The target is YceI from Tepidicaulis: MFPARRFARHLSLCLTLLLMNAAAAQASGWVLVKEESTLTFEATQGGKPFTGRFENFTADITLDPENLKTASIRAEIDTASVKTGAGDRDGALPGSQWFNSSNFPMAIFQSESVRRVDGNEYVAEGTLTLKGVSNPLALPFTLEIDGDTAHAKGSVVIDRLAFKVGEGEMATPGIAGLQVTVNVDVTATR

The starting design is a 64-residue minibinder: MSYDYLTKEEVEELIKRAIELVDDEKDRERFKNLLKRFRKGKIAADDPRFGLINGYLEYLERQA

Co-folded model of the target and the binder:
């Protein structure tokens, strides 16, 4: 009689604290699953298409589809982590004419609002800072939530020269196309 | 890429070819400026940009 009642009270208190912590985490944010998430871009060089990938990025995500007014997405991208499968590109992209990663190691997207467009379709409106240059950016994405797992896929076209990426002779469109398609494919848990 | 250790003369010839092959006058002026900066020693011959310029020349030659 004594041991069972004492154990039941301690177990109930521990369970209550665990549930409160889990509920708070699920209400406040999503944790990026890096190994199931990609940040890629599609561009051209010398008229030939290529894909780049940033292998190192983080995201701080607050998103409740039932309360979008509290949404906040902040992504930080290590620009020196770029891989394109070609040594010349990978050598040039962190350099001063391109990302200038030694002076601007991180590209940053900060959302200012997230709105539902229709069904599972959303837009994150915010600011992209790249190479120290800030411009507004609207990122449309789809969101699918299955229990405690979310999948988001989005795409946006940017003008690289709006961020001073590839200036001087590198502004020549035949060297590298001016429009770059950025693709996000992220998995996060709560 | 075959330009890992190009001589200064080989890089200068690459830039001159870019100047001859481009159709757009703004692009031509950019390459003329590059040639000037390179001749002044402001850009190393092993700079990654010269691989990118070589790819551009290959692109132009395919369109000719």
């Amino acid at each position: 009689m004594f041991p069972a009642r004492r154990f039941a009270r301690h177990l109930s208190l521990c369970l209550t604290l665990l549930l409160m912590n889990a509920a708070a985490a699920q209400a406040s944010g999503w944790v990026l699953v890096k190994e199931e998430s990609t940040l890629t871009f599609e561009a051209t060089q010398g008229g030939k298409p290529f894909t780049g990938r940033f292998e190192n990025f983080t995201a701080d995500i607050t998103l409740d589809p039932e309360n979008l007014k509290t949404a906040s997405i902040r992504a930080e991208i290590d620009t020196a982590s770029v891989k394109t499968g070609a040594g010349d590109r990978d050598g040039a992209l962190p350099g001063s004419q391109w990302f200038n990663s030694s002076n601007f190691p991180m590209a940053i997207f900060q959302s200012e609002s997230v709105r539902r467009v229709d069904g599972n379709e959303y837009v994150a409106e915010g600011t992209l800072t790249l190479k120290g240059v800030s411009n507004p950016l609207a990122l449309p994405f789809t969101l699918e939530i299955d229990g405690d797992t979310a999948h988001a896929k989005g795409s946006v076209v940017i003008d690289r020269l709006a961020f001073k990426v590839g200036e001087g002779e590198m502004a020549t469109p035949g060297i590298a196309g001016l429009q770059v398609t950025v693709n996000v494919d992220v998995t996060a848990t709560r | 890429m075959s330009y890992d250790y190009l001589t200064k003369e080989e890089v200068e010839e690459l830039i001159k070819r870019a100047i001859e092959l481009v159709d757009d006058e703004k692009d031509r002026e950019r390459f003329k400026n590059l040639l000037k900066r390179f001749r002044k020693g402001k850009i190393a011959a092993d700079d990654p940009r010269f691989g990118l310029i070589n790819g551009y020349l290959e692109y132009l030659e395919r369109q000719a």

The site on the target combines a loop running from Gly168 to Ile175, a short helical stretch from Gly87 to Ala92, the pair Gln97 and Trp98, and the segment from Gln45 to Lys48. The binder's second helix lies along the loop, mainly beside the target's Glu169, while its third helix spans the site. All structures and outcomes here are predictions from modelled interfaces, not measurements.

Round 1 makes Lys8→Glu + Asn54→Lys, and the modelled interface improves. Neither position holds a steady contact with the target before or after, so contacts do not explain the gain. Both mutations enter the running best.

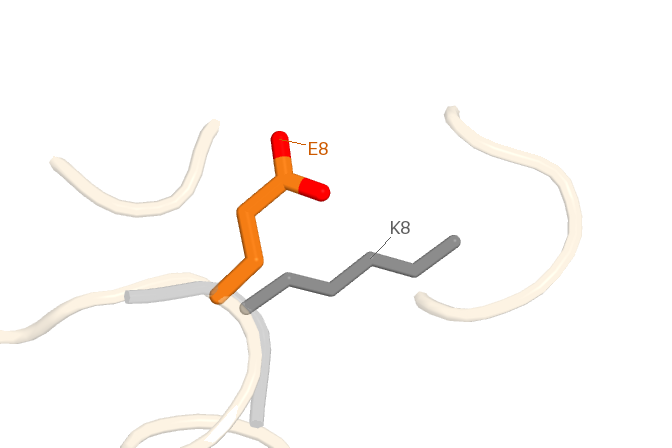
Lys8→Glu, with the old side chain gray and the new one orange; target residues, blue in these close-ups, are too distant to appear. The close-ups each come from a single predicted structure, whose polar contacts are dashed; the description keeps to bonds found in a majority of the models.

Round 2 tries Tyr5→Gly + Arg49→Ile, which leaves the modelled interface about level. The binder's Arg49 has a hydrogen bond to the target's Gln97 and a salt bridge to Glu169. Isoleucine gives up both but still rests against Met170, and the binder's Pro48 picks up a contact with Asp88. Position 5 stays clear of the target. Nonpolar packing may offset the lost polar bonds, but the running best is unchanged.

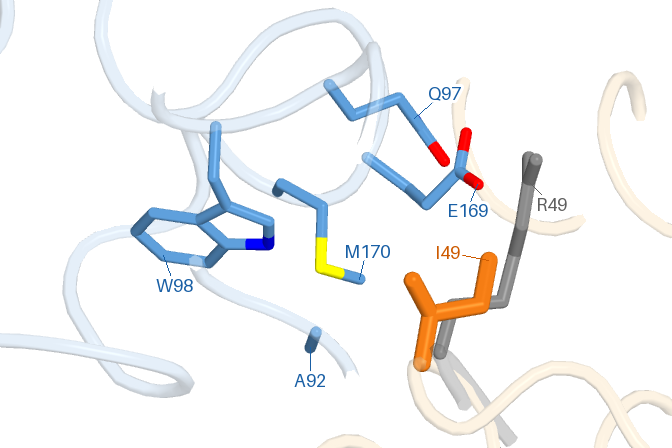
Arg49→Ile beside the target's Gln97, Glu169 and Met170.

With Ser2→Asn + Lys42→Glu + Arg49→Ile in round 3, the modelled interface deteriorates. The contacts around positions 48 and 49 shift just as before, and positions 2 and 42 sit in binder loops with no lasting hold on the target. The contacts therefore cannot say why this combination fares worse, and it is dropped.

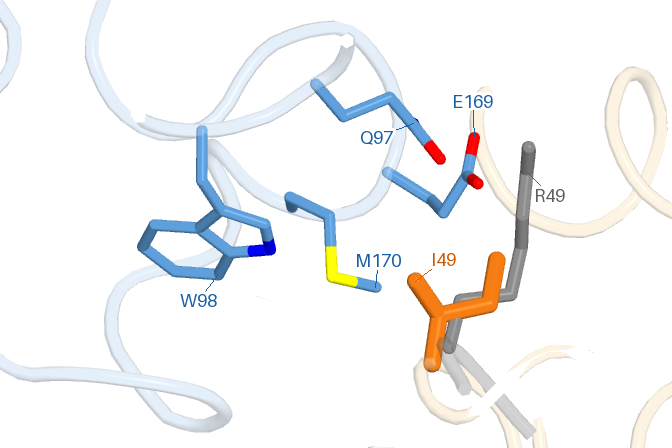
Arg49→Ile with the target's Gln97, Trp98, Glu169 and Met170.

Round 4 takes Lys42→Glu alone, and the modelled interface holds roughly steady. Neither side chain engages the target, although the salt bridge from the binder's Arg37 to Glu169 disappears. That bridge seems dispensable here. The running best keeps Lys42.

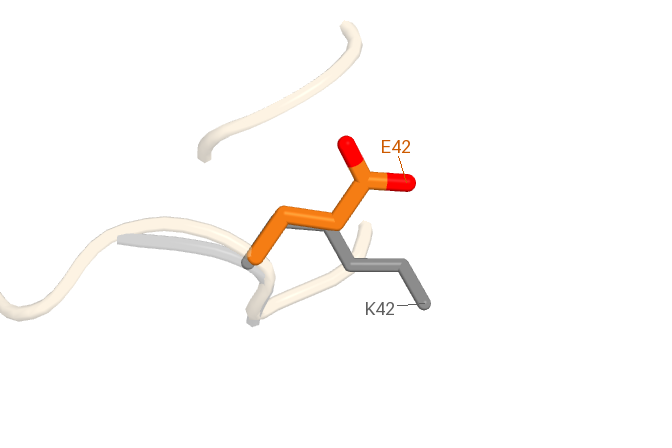
Lys42→Glu, with no target residue near enough to draw.

Arg30→Tyr, in round 5, makes the modelled interface deteriorate sharply. Arg30, on the binder's second helix, lies against the target's Gly168 and Glu169, whereas the tyrosine variant has no reliable placement on the target. A flexible, positive side chain plausibly suits this acidic spot better than a rigid ring. Arg30 stays.

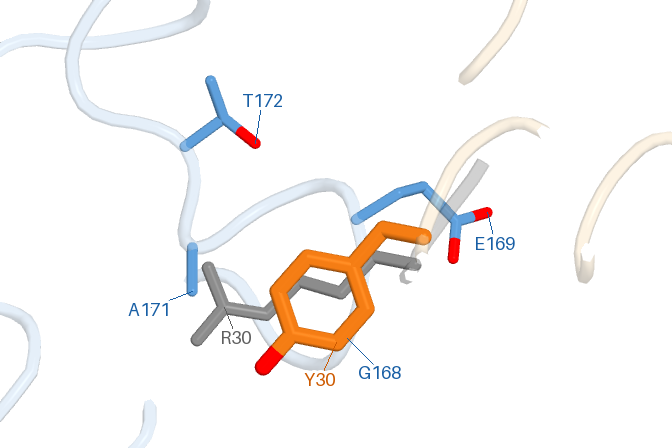
Arg30→Tyr near the target's Gly168, Glu169, Ala171 and Thr172.

Round 6 brings Tyr56→Phe, and the modelled interface improves. Both rings pack from the third helix against the target's Thr172, Gly174 and Ile175. Only the hydroxyl is removed, suggesting that the ring does the work on this largely nonpolar patch, though the unchanged contacts leave the gain unexplained. Phe56 joins the running best.

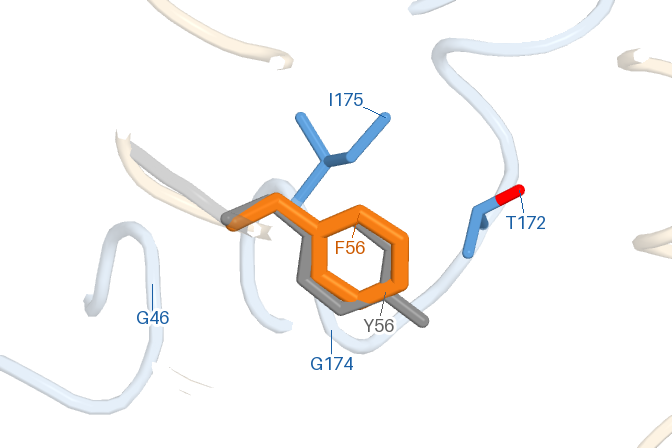
Tyr56→Phe against the target's Thr172, Gly174 and Ile175.

Round 7 tests Ser2→Asn by itself, with little change in the modelled interface. Neither small polar residue settles against the target, and Ser2 is retained. Two of round 3's mutations have now been neutral singly, a reminder that a combination can behave differently from its parts.

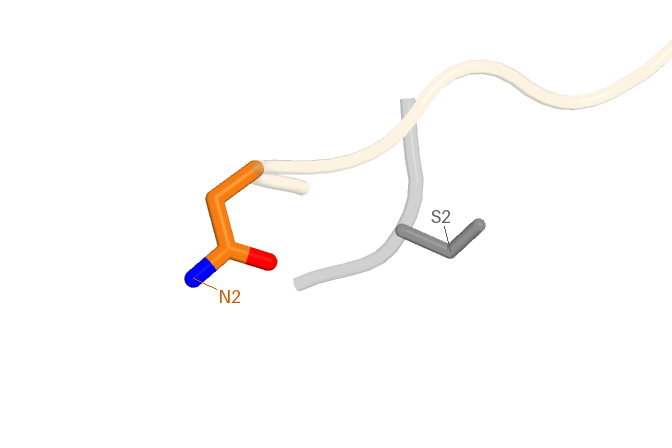
Ser2→Asn, with the old binder laid onto the new pose and no target residue in range.

After Leu34→Ile + Arg37→Gln in round 8, the modelled interface deteriorates badly. The binder's Leu34 had packed against the target's Glu169, and Arg37 had supplied a salt bridge to it; the variant cannot be docked with confidence. Isoleucine branches closer to the backbone and glutamine has no charge, so either could disturb the grip on that glutamate. Both are discarded.

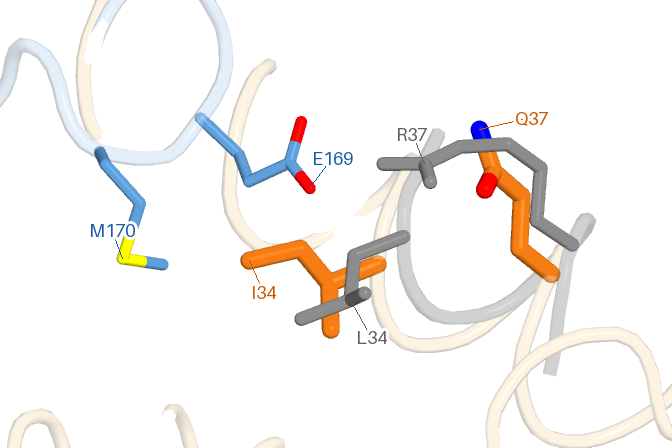
Leu34→Ile + Arg37→Gln next to the target's Glu169 and Met170.

Round 9 combines Phe31→Leu + Phe56→Tyr, and the modelled interface improves. The binder's Phe31 had touched the target's Glu169 and Ile175, while leucine makes no steady contact. Tyr56 keeps the same three partners. Further along the third helix, Tyr59 gains a contact with Gly174, and Arg62 gains a hydrogen bond to the backbone of Gly46.

This new running best differs from the round 1 design only by Leu31, which points to that mutation as the helpful one. Perhaps the smaller side chain lets the third helix settle more closely.

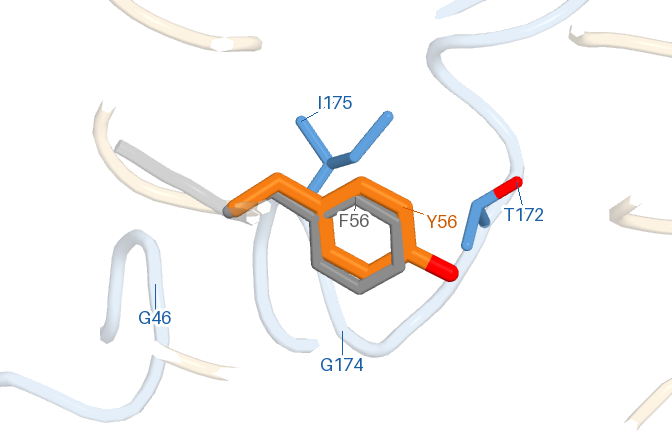
Phe56→Tyr beside the target's Gly46, Thr172, Gly174 and Ile175.

In round 10, Tyr5→Gly + Thr7→Asp + Arg49→Ile improves the modelled interface. Position 49 again loses its salt bridge to the target's Glu169 and keeps its packing on Met170, a natural partner for isoleucine. The binder's Arg37 now packs against Glu169, and Leu52 reaches Ala92. Positions 5 and 7 remain off the interface. Two of these mutations were neutral together in round 2, so the difference could come from Asp7 or from the changed background. All three are carried forward.

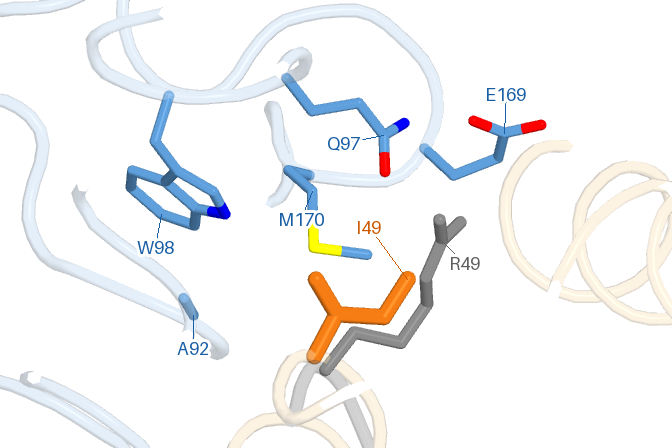
Arg49→Ile among the target's Ala92, Trp98, Glu169 and Met170.

Round 11 introduces Arg62→Tyr, and the modelled interface deteriorates. The binder's Arg62 sits near the like charge of the target's Lys48, but it also hydrogen-bonds to the Gly46 backbone. Tyrosine makes no steady contact, and a salt bridge forms between the binder's Glu58 and Lys48. The backbone bond appears to be worth more than the relieved repulsion and new bridge, and Arg62 remains.

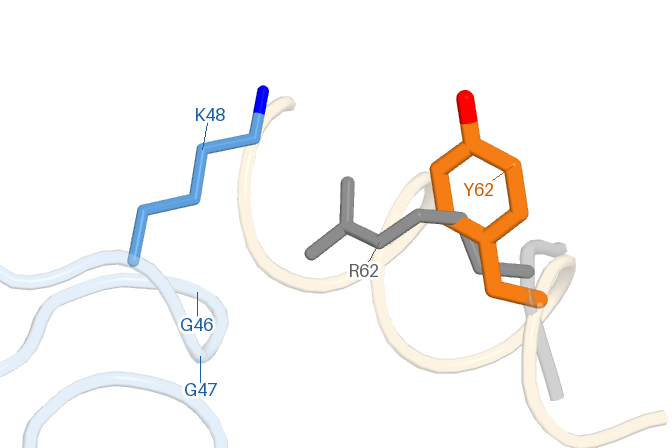
Arg62→Tyr near the target's Gly46, Gly47 and Lys48.

Round 12 makes Arg30→Leu, and the modelled interface deteriorates steeply. In the running best, arginine packs against the target's Glu169 and Ala171. Leucine reaches only Glu169, and the binder's Ile53 loses touch with Ile175. Together with the tyrosine result, this suggests that bulk is no substitute for arginine's reach and charge. The mutation is rejected.

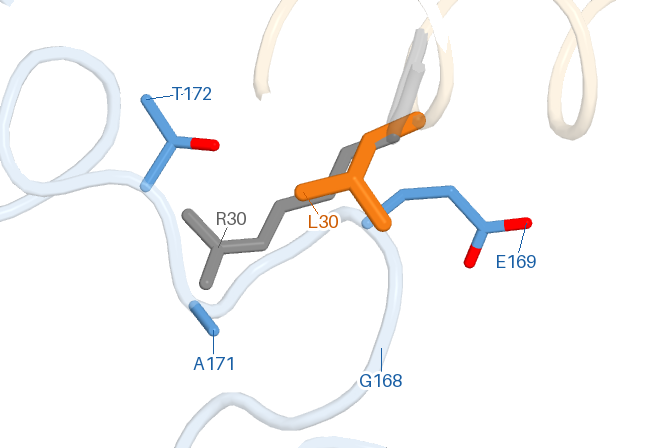
Arg30→Leu alongside the target's Glu169 and Ala171.

Asp27→Ser + Leu34→Tyr follows in round 13, with a large deterioration in the modelled interface. The binder's Asp27 had both packed against and hydrogen-bonded to the target's Thr172, while Leu34 lay against Glu169. No trustworthy complex emerges for the variant. Serine may be too short for the bond, or tyrosine too large for leucine's place, and neither is kept.

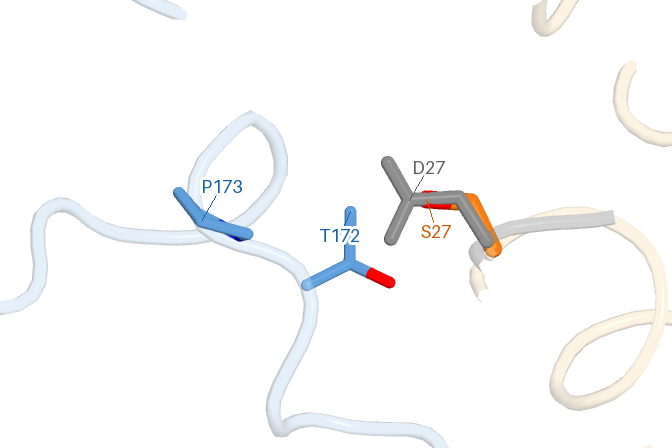
Asp27→Ser by the target's Thr172 and Pro173, with the variant laid onto the earlier design's pose.

Round 14 pairs Leu52→Phe + Arg62→Gln, and the modelled interface deteriorates markedly. The binder's Leu52 nestles among the target's Gln45, Asp88, Arg89, Ala92 and Trp98. Phenylalanine loses Asp88 and Arg89 while gaining Ile175, and the binder's Arg30, Pro48 and Ile49 each lose a contact, as though the ring were wedging the proteins apart. Gln62 also gives up the Gly46 hydrogen bond, although Glu58 again pairs with Lys48. Either mutation may contribute, and the running best stands.

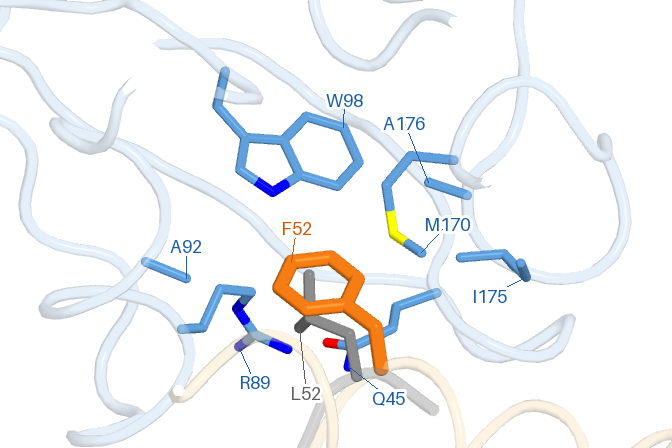
Leu52→Phe among the target's Gln45, Arg89, Ala92, Trp98 and Ile175.

Under Leu52→Asn + Gly55→Tyr, in round 15, the modelled interface deteriorates severely. The binding pose becomes uncertain, so only the old contacts offer clues. Asparagine puts a polar amide where leucine met the target's Ala92 and Trp98. Gly55 only grazes the target's Gln45 and Gly46, and there may be no room for a ring. The pair is set aside.

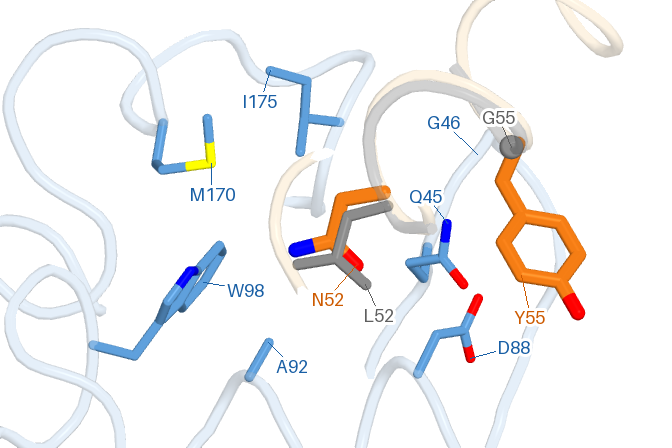
Leu52→Asn + Gly55→Tyr near the target's Gln45, Gly46, Ala92 and Trp98, with the variant laid onto the earlier design's pose.

Round 16 applies Asp27→Pro + Arg30→Lys + Ile49→Val, and the modelled interface again deteriorates greatly, leaving no dependable pose. Proline cannot make aspartate's hydrogen bond to the target's Thr172. Lysine keeps the charge but lacks arginine's broad, flat tip, and valine offers Met170 less surface. The effects cannot be separated, and none of the three is adopted.

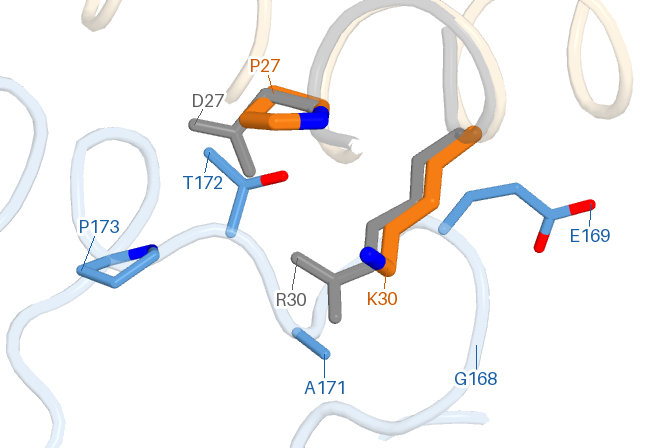
Arg30→Lys + Asp27→Pro near the target's Glu169, Ala171 and Thr172, with the variant laid onto the earlier design's pose.

The best design overall is the one from round 10: MSYDGLDEEEVEELIKRAIELVDDEKDRERLKNLLKRFRKGKIAADDPIFGLIKGYLEYLERQA

It carries Tyr5→Gly + Thr7→Asp + Lys8→Glu + Phe31→Leu + Arg49→Ile + Asn54→Lys. Its interface is confidently modelled and predicted to be far better than the starting one, although Ile49 is the only mutated residue in steady contact with the target.

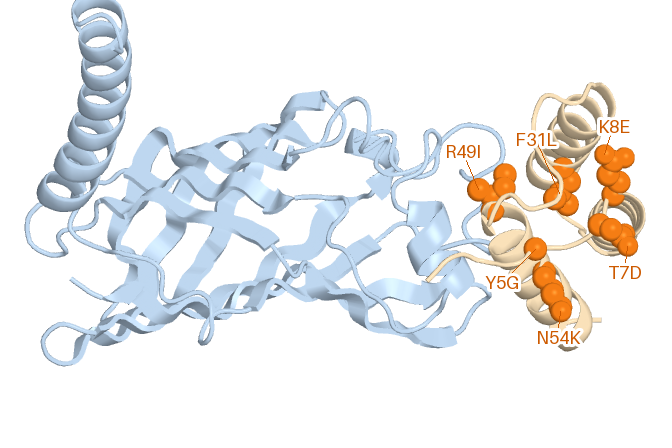
The whole final complex, with the target pale blue, the binder pale orange and side chains that differ from the start as orange spheres.

For this target, the predictions favor a second helix that follows the loop closely: Asp27 hydrogen-bonding to the target's Thr172, and Arg30, Leu34 and Arg37 gathered around Glu169. Arginine at 30 has the most direct support, since the other three were changed only in combinations. At position 31, leucine is preferred to phenylalanine.

On the third helix, they favor Pro48 against the target's short helix, Ile49 and Ile53 on Met170, and a medium-sized nonpolar Leu52 beside Ala92 and Trp98. An aromatic ring at 56 covers Thr172, Gly174 and Ile175, Tyr59 lies over the target's glycines, and Arg62 bonds to the Gly46 backbone. They disfavor tyrosine or leucine at 30 and tyrosine at 62 and, less directly, replacing Leu34 or Leu52 or adding bulk at Gly55.